Mutating a helical minibinder against a Meloidogyne graminicola galectin

The target was a galectin from the root-knot nematode Meloidogyne graminicola: MKMIAIILLINWLSISIEAKYCNNPIVILNKTIPQIIDFVKIKYGKGLDNDKRIIIVGIPTNETNSFAVNLAEEGELFKTADVPFHFNPRFGYEQVVVRNSWTKSSGWGIEERYGGFPFAIDQPFILELFPISRRFPGLSIYINNKYFSSFRRYSFYEITQLEINGAIELSSITLCNGPRQPYEKK

The starting binder was a 65-residue minibinder with two helices: SAEIVASLITQIKETIKKIKKLIAAQEKKEKAGDADEETNKEFFDTLTALQLKLVYLQYKLSKNA

This is the structural model for those sequences.
């Protein structure tokens, strides 16, 4: 019955240009690792506000036991550029998703390791990063359309770079501009 | 076989296009106050499952090449 309803709905809408799943998307199909994406150079713009969303699709591989996704300010990551968001699934004897920040002034903060481990070697994932409101800045993290955790330490208004490194085969990166709230809110 | 996997990939891509159209229609309903939250969740769960399956099949093809 649901399949019939879906088919009828599709037929009714089949001619119209679709409303956006992701407003003004910038889709990056470059699969090279490590990869650094300069938000200013590709015209995504400086900063992550609640009108933006980052979608990363990839497959963890078993070469080095981890991969990382970093959001960084202008400069050289982990040297002259602060890294407000570091996301590091680790596949060693302890399987843990580490979240942290790195700043020029203080180095690494305290690791956040709670929330479980929704990753597997050779299995694809969809990671979505949703900026949280300006009043209480942070990121809401969704993996495979399920809430994983929030990360609230620094604002993301100065972010100009996305870096992906480590043991991952990258499928795509989509940079969205325009709010789509996560379906399952925190 | 590779032919069967390629045909399945094509079918999944077409179904993803259809689900994205359904999601777009639900966004219009939400703005009009008519959203069916259970149906919308079902569409996003279905989209996620199809995208994951698509990426997995493409990955397996690349490993067999």
């Amino acid at each position: 019955m649901k399949m019939i309803a879906i088919i009828l709905l599709i037929n009714w809408l089949s001619i119209s240009i679709e409303a956006k799943y992701c407003n003004n998307p910038i889709v990056i199909l470059n699969k090279t690792i490590p990869q650094i994406i300069d938000f200013v150079k590709i015209k995504y713009g400086k900063g992550l506000d609640n009108d933006k969303r980052i979608i990363i699709v990839g497959i963890p591989t078993n070469e080095t036991n981890s991969f990382a996704v970093n959001l960084a300010e202008e400069g050289e990551l982990f040297k002259t550029a602060d890294v407000p968001f570091h996301f590091n699934p680790r596949f060693g004897y302890e399987q843990v998703v580490v979240r942290n920040s790195w700043t020029k002034s203080s180095g690494w903060g305290i690791e956040e390791r709670y929330g479980g481990f929704p990753f597997a070697i050779d299995q694809p994932f969809i990671l979505e990063l949703f900026p949280i409101s300006r009043r209480f800045p942070g990121l809401s993290i969704y993996i495979n359309n399920k809430y994983f955790s929030s990360f609230r330490r620094y604002s993301f208004y100065e972010i100009t770079q996305l870096e992906i490194n480590g043991a991952i085969e990258l499928s795509s990166i989509t940079l969205c501009n325009g709010p789509r709230q996560p379906y399952e809110k925190k | 076989s590779a032919e069967i996997v390629a045909s399945l990939i094509t079918q999944i891509k077409e179904t993803i296009k259809k689900i994205k159209k359904l999601i777009a229609a639900q966004e219009k309903k939400e703005k009009a106050g008519d959203a069916d939250e259970e149906t919308n969740k079902e569409f996003f769960d279905t989209l996620t499952a199809l995208q994951l399956k698509l990426v997995y099949l493409q990955y397996k093809l690349s490993k067999n090449a």

The site combined a strand surface on the target (V57, I59, F125, I126, E169), neighboring loops (D122 to P124, N144, N145), a helical stretch near the N terminus (I6 to Y21) and the C-terminal tail from R180 onward. In the starting model, the binder's second helix made most of the contacts, running from the tail across the strands, while its first helix touched target L9 and I10. All structures and outcomes described here come from computation, and no affinity was measured. Each design was made from the best design so far and compared with it.

1. The first design combined K18P and E27L. Binder K18 had rested against target I10, while E27 only grazed target K20 and Y21. Predicted affinity decreased, and the starting design was kept. The binder shifted and L27 reached target Q181 and Y183, but P18 had no stable contact. Proline inside a helix removes a backbone hydrogen bond, which may have outweighed the new packing, though the mutations were not tested separately.

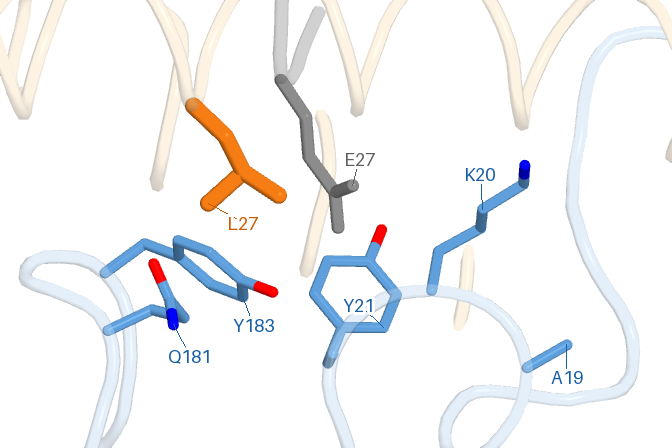
E27L is shown near target K20, Y21, Q181 and Y183, with the old side chain in gray, the new one in orange and target residues in blue. The close-ups each come from a single predicted structure, whose polar contacts are dashed; the text goes by what most predictions agree on, which may be fewer bonds.

2. L52Q and Y59N both changed the second helix. Binder L52 had sat against target P124, F125, I126 and N144, and Y59 had lain against target I59, D122 and E169, hydrogen bonding to D122. The design was predicted to bind much worse and was dropped. No reliable placement of the binder emerged. Both mutations put a polar amide where a hydrophobic or aromatic group had covered the target, so either could have been responsible.

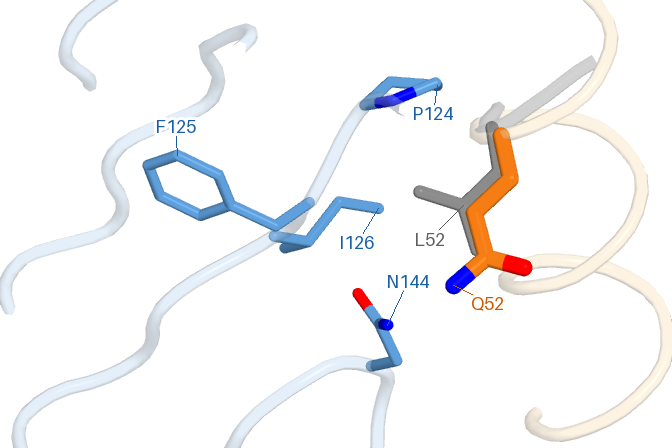
L52Q is laid onto the earlier design's pose beside target P124, F125, I126 and N144.

3. Next came F43R and K63V. Binder F43 had touched target I6, and K63 had formed a salt bridge with target E169. Together they were expected to reduce affinity, so neither was retained. Neither new side chain held a contact, and in the shifted pose the binder also lost its packing on target Y21 and its hydrogen bond to target N145. Giving up both a hydrophobic contact and a charge pair plausibly explained the decline.

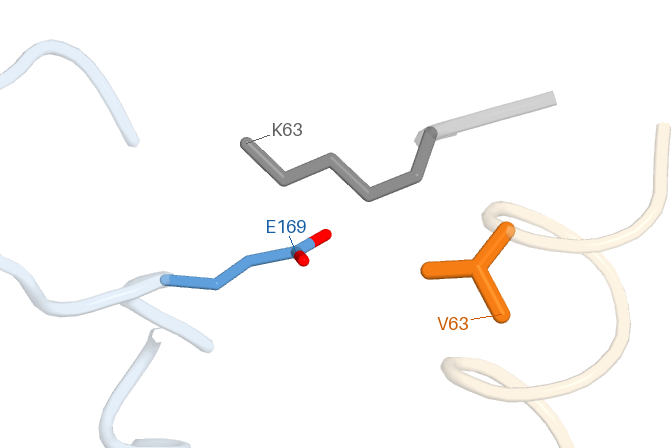
K63V is shown with target E169.

4. A24M was paired with V55R. Binder A24 had no consistent contact, whereas V55 had nestled against target V57, I59 and P124. Predicted affinity fell, leaving the starting design in place. M24 found no partner, and R55 kept target V57 and P124 but lost I59 as the binder moved. A long, charged side chain probably suited this nonpolar patch less well than valine, although the pairing left that unproven.

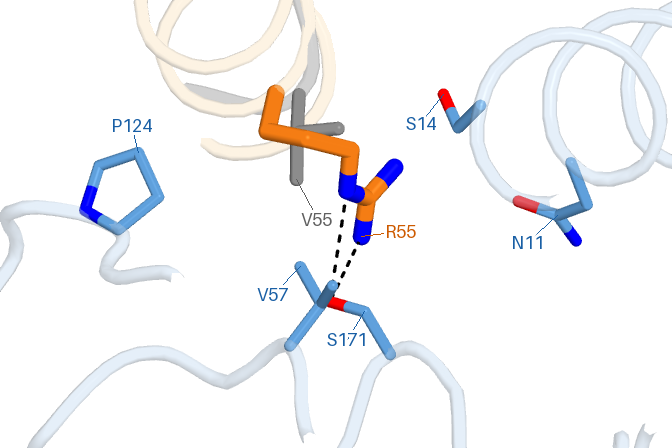
V55R is shown near target V57, P124 and S171, with the old binder laid onto the new pose.

5. E30R reversed the charge of a binder residue that had no lasting contact with the target. This design was predicted to bind worse and was set aside. R30 made no lasting contact either, but the pose changed, with binder L47 leaving target Y21 and binder F44 reaching target A19. The contacts offered no clear explanation.

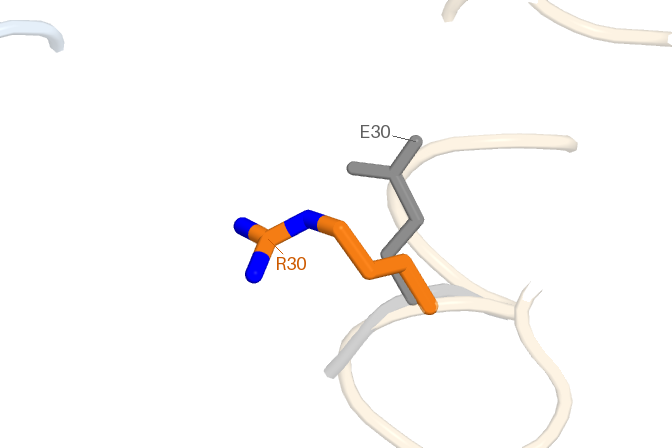
E30R is shown with the old binder laid onto the new pose and no target residue near enough to be drawn.

6. This design carried E38A and F44Y. Binder E38 had only brushed target Y183, while F44 had packed against target Y21 and R180. Predicted affinity was essentially unchanged, and the starting design stayed. In a shifted pose, A38 still brushed Y183, and Y44 kept R180 but not Y21. The site seemed to tolerate the added hydroxyl without making use of it.

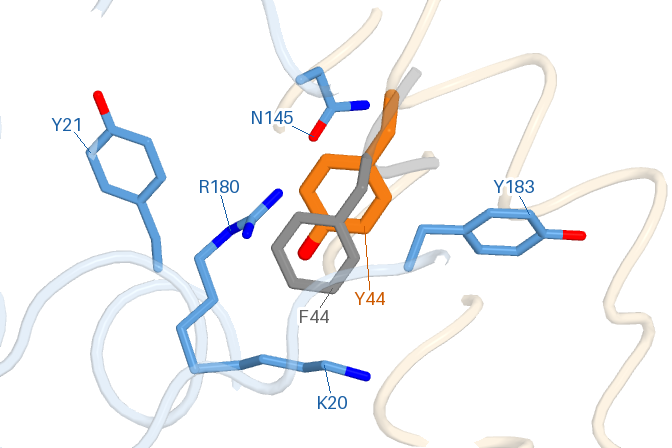
F44Y is shown among target K20, Y21, N145, R180 and Y183.

7. E27Q removed the charge from the binder glutamate that lightly touched target K20 and Y21. The mutation was expected to leave affinity about the same and was not adopted. The binder moved and Q27 settled against target K20. The negative charge apparently contributed little in this setting.

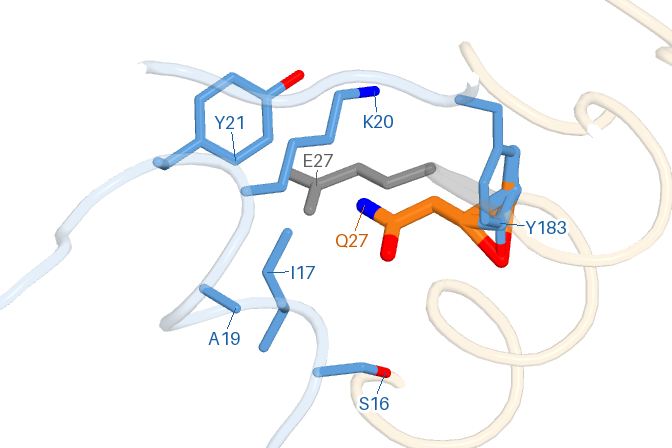
E27Q is shown near target S16, I17, K20 and Y21.

8. N40H and F44W were introduced together. Binder N40 had leaned on target Y183, and F44 on target Y21 and R180. The design was predicted to bind about as well as the start, which remained the best design so far. H40 made no persistent contact, and in a shifted pose W44 lay against target E18, A19 and K20. The larger ring may have made up for the lost contacts, but the separate effects were unknown.

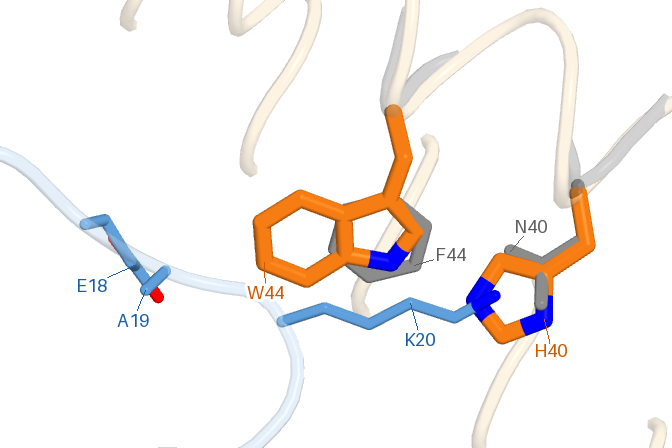
F44W and N40H are shown with target E18, A19 and K20, the old binder laid onto the new pose.

9. A24G accompanied D45N. Binder A24 had no regular partner, and D45 had hydrogen bonded to target N145. Predicted affinity hardly moved, and the pair was not kept. The pose changed, G24 came just within reach of target I17, E18 and A19, and N45 preserved the bond to N145. Asparagine resembles aspartate in size and can also accept a hydrogen bond, which probably made the exchange easy.

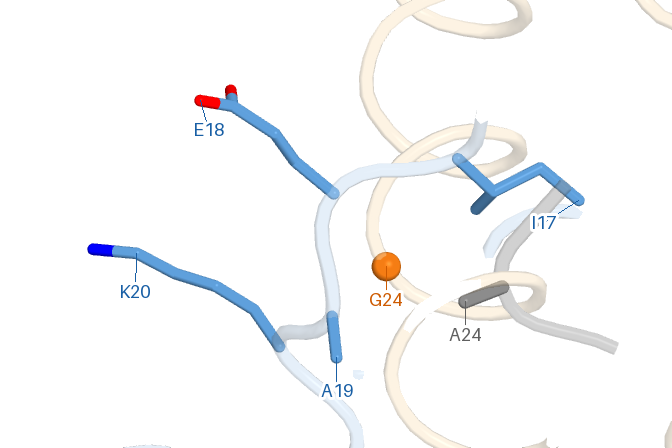
A24G is shown beside target I17, E18, A19 and K20.

10. E27M was combined with L52F. Binder E27 lay at the fringe of target K20 and Y21, and L52 against target P124, F125, I126 and N144. The pair was expected to reduce affinity sharply and was discarded. The binder could not be placed with confidence. Since position 27 had accepted glutamine, the likelier cause was a rigid ring too bulky for the leucine's space, though methionine could not be ruled out.

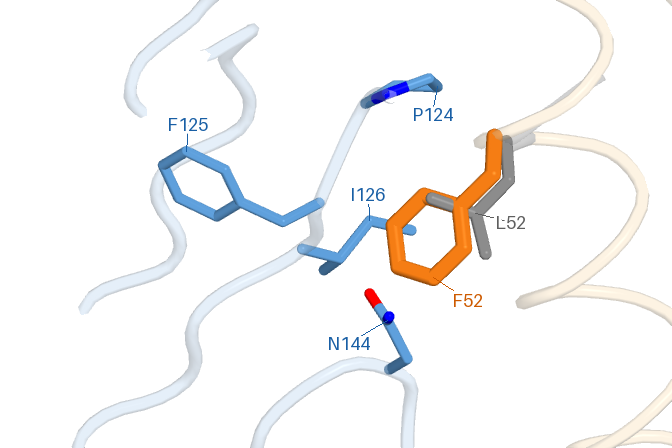
L52F is laid onto the earlier design's pose beside target P124, F125, I126 and N144.

11. L52D changed only the binder leucine that covered target P124, F125, I126 and N144. Predicted affinity decreased greatly, and the starting design was again retained. No trustworthy pose was found, and this time position 52 alone was responsible. A short carboxylate would lose the leucine's packing and be costly to bury against a largely nonpolar surface.

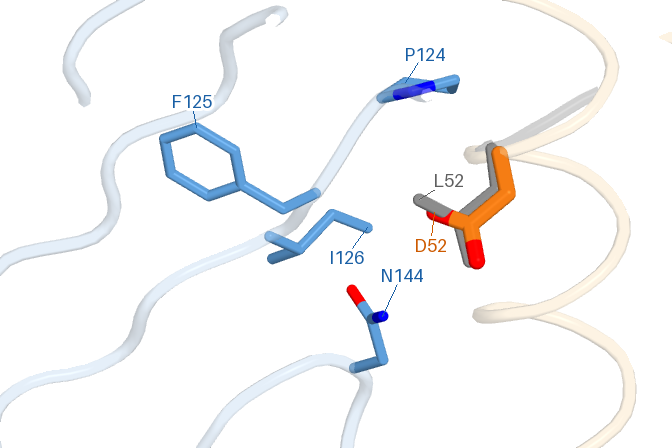
L52D is laid onto the earlier design's pose beside target P124, F125, I126 and N144.

12. D45N was then made by itself, at the binder aspartate that hydrogen bonded to target N145. There was no appreciable change in predicted affinity, so it was not carried forward. The bond survived a shift in pose, and binder E30 gained a salt bridge with target K20. As in design 9, position 45 appeared not to need a charge.

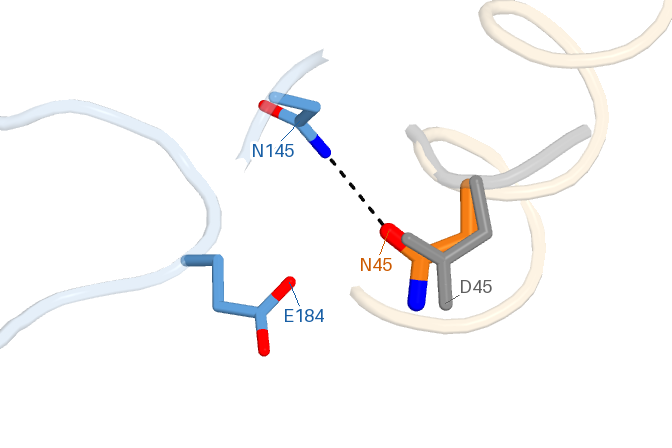
D45N is shown with target N145 and E184.

13. K13L replaced a lysine in the binder's first helix that had no sustained contact with the target. The design was predicted to bind much better and became the best design so far. The new leucine only skimmed target I6, but the pose shifted so that binder I9 packed on target I6, and binder I16 on target L9 and L13. Replacing a charge with a helix-friendly hydrophobic residue probably let this face of the binder settle against the target's nonpolar helix, with much of the benefit coming through its neighbors.

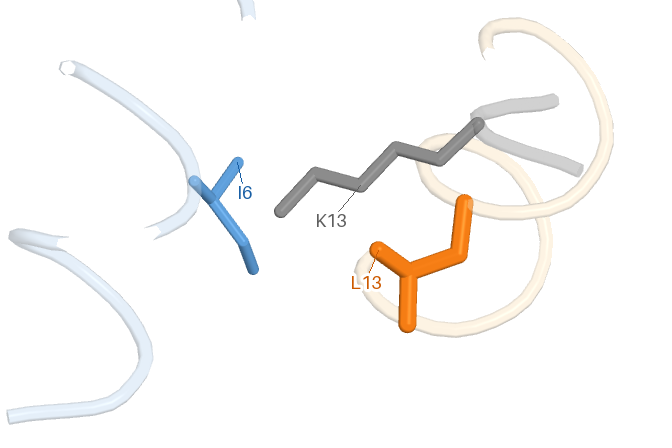
K13L is shown with target I6, the old binder laid onto the new pose.

14. On the K13L background, I16M altered the binder isoleucine resting on target L9 and L13. Predicted affinity stayed about level, and isoleucine was kept. M16 held those contacts and added target I10. Elsewhere, binder K20 reached target L13, while binder F44 lost target R180. Either hydrophobic side chain seemed adequate here.

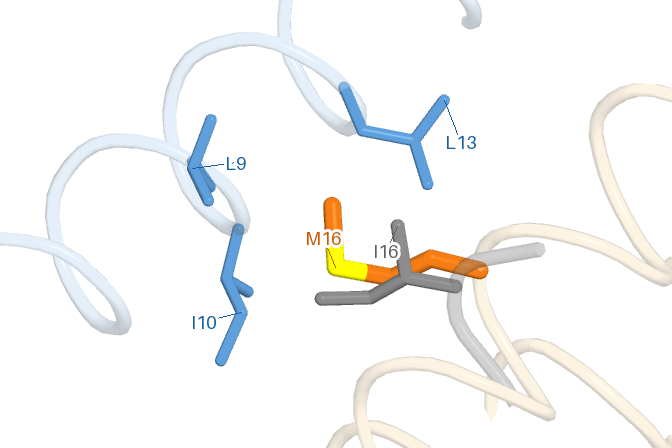
I16M is shown against target L9, I10 and L13.

15. I9L and F44W were added to the K13L design. Binder I9 had contacted target I6, and F44 target Y21 and R180. Predicted affinity increased, making this the best design so far, with both mutations carried forward. Binder L9 now touched target M3 as well as I6. W44 spanned target K20, Y21, R180, P182 and E184 and hydrogen bonded to the P182 backbone, while binder Q26 and N40 also closed on P182. The indole offered a broad surface and an NH donor that phenylalanine lacked, and so may have helped secure the tail. However, F44W had brought no gain alongside N40H in design 8, so its value may depend on its surroundings, and I9L could have contributed as much or more.

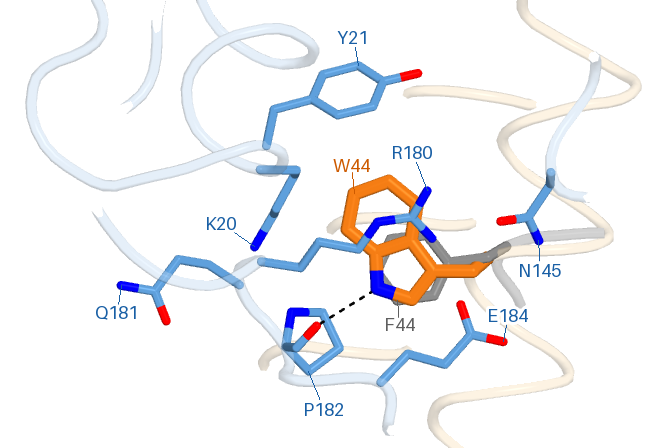
F44W is shown among target K20, Y21, R180, P182 and E184.

16. E37P and L52I were made on design 15. Binder E37 had only glanced off target K185, while L52 still covered target P124, F125, I126 and N144. The design was predicted to bind worse, and neither mutation was kept. P37 had no stable contact, and I52 retained I126 and N144 but lost P124 and F125. Isoleucine branches closer to the backbone and probably filled the space less well, though the proline might also have disturbed the second helix.

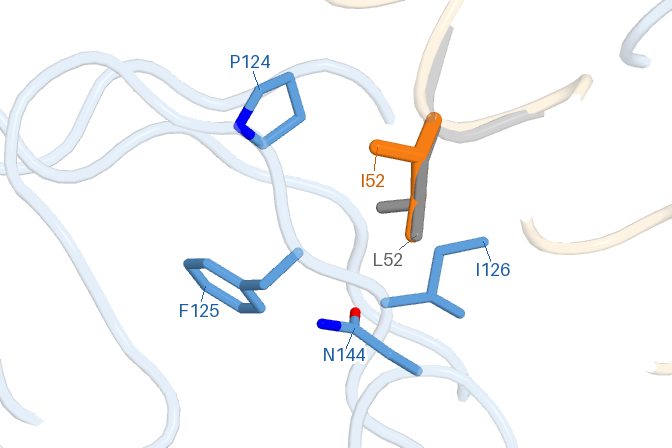
L52I is shown beside target P124, F125, I126 and N144.

The best design overall was design 15, carrying I9L, K13L and F44W. It had a confidently modelled interface and was predicted to bind much better than the start.

Its sequence was: SAEIVASLLTQILETIKKIKKLIAAQEKKEKAGDADEETNKEFWDTLTALQLKLVYLQYKLSKNA

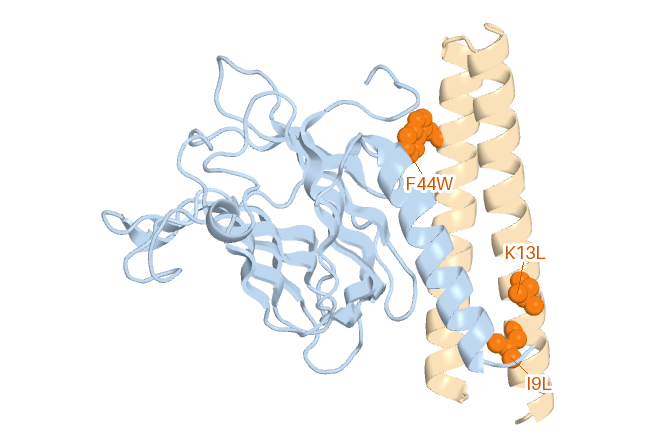
The final complex is shown with the target in pale blue, the binder in pale orange and the side chains that differ from the start as orange spheres.

For this target, the predictions favored a binder that covered the strands and the N-terminal helix with hydrophobic side chains. On the strand side, that meant leucine at binder position 52, over target P124, F125 and I126, and a compact valine at 55. Every design that replaced L52 lost predicted affinity, although only aspartate was tested alone. Binder Y59 and K63 supplied a hydrogen bond to target D122 and a salt bridge to target E169, and both were replaced only in paired mutations that fared worse. Against the target's helix, the predictions favored aliphatic residues at binder positions 9, 13 and 16, with leucine in place of lysine at 13 giving the clearest gain.

Toward the tail, the best model had an aromatic residue at binder position 43 and tryptophan at 44, bridging target K20 and P182, while either aspartate or asparagine at 45 could hydrogen bond to target N145. The predictions argued against charged or polar residues at the hydrophobic contacts, against a change of shape at 52, against arginine at 30 and, more tentatively, against proline within either helix.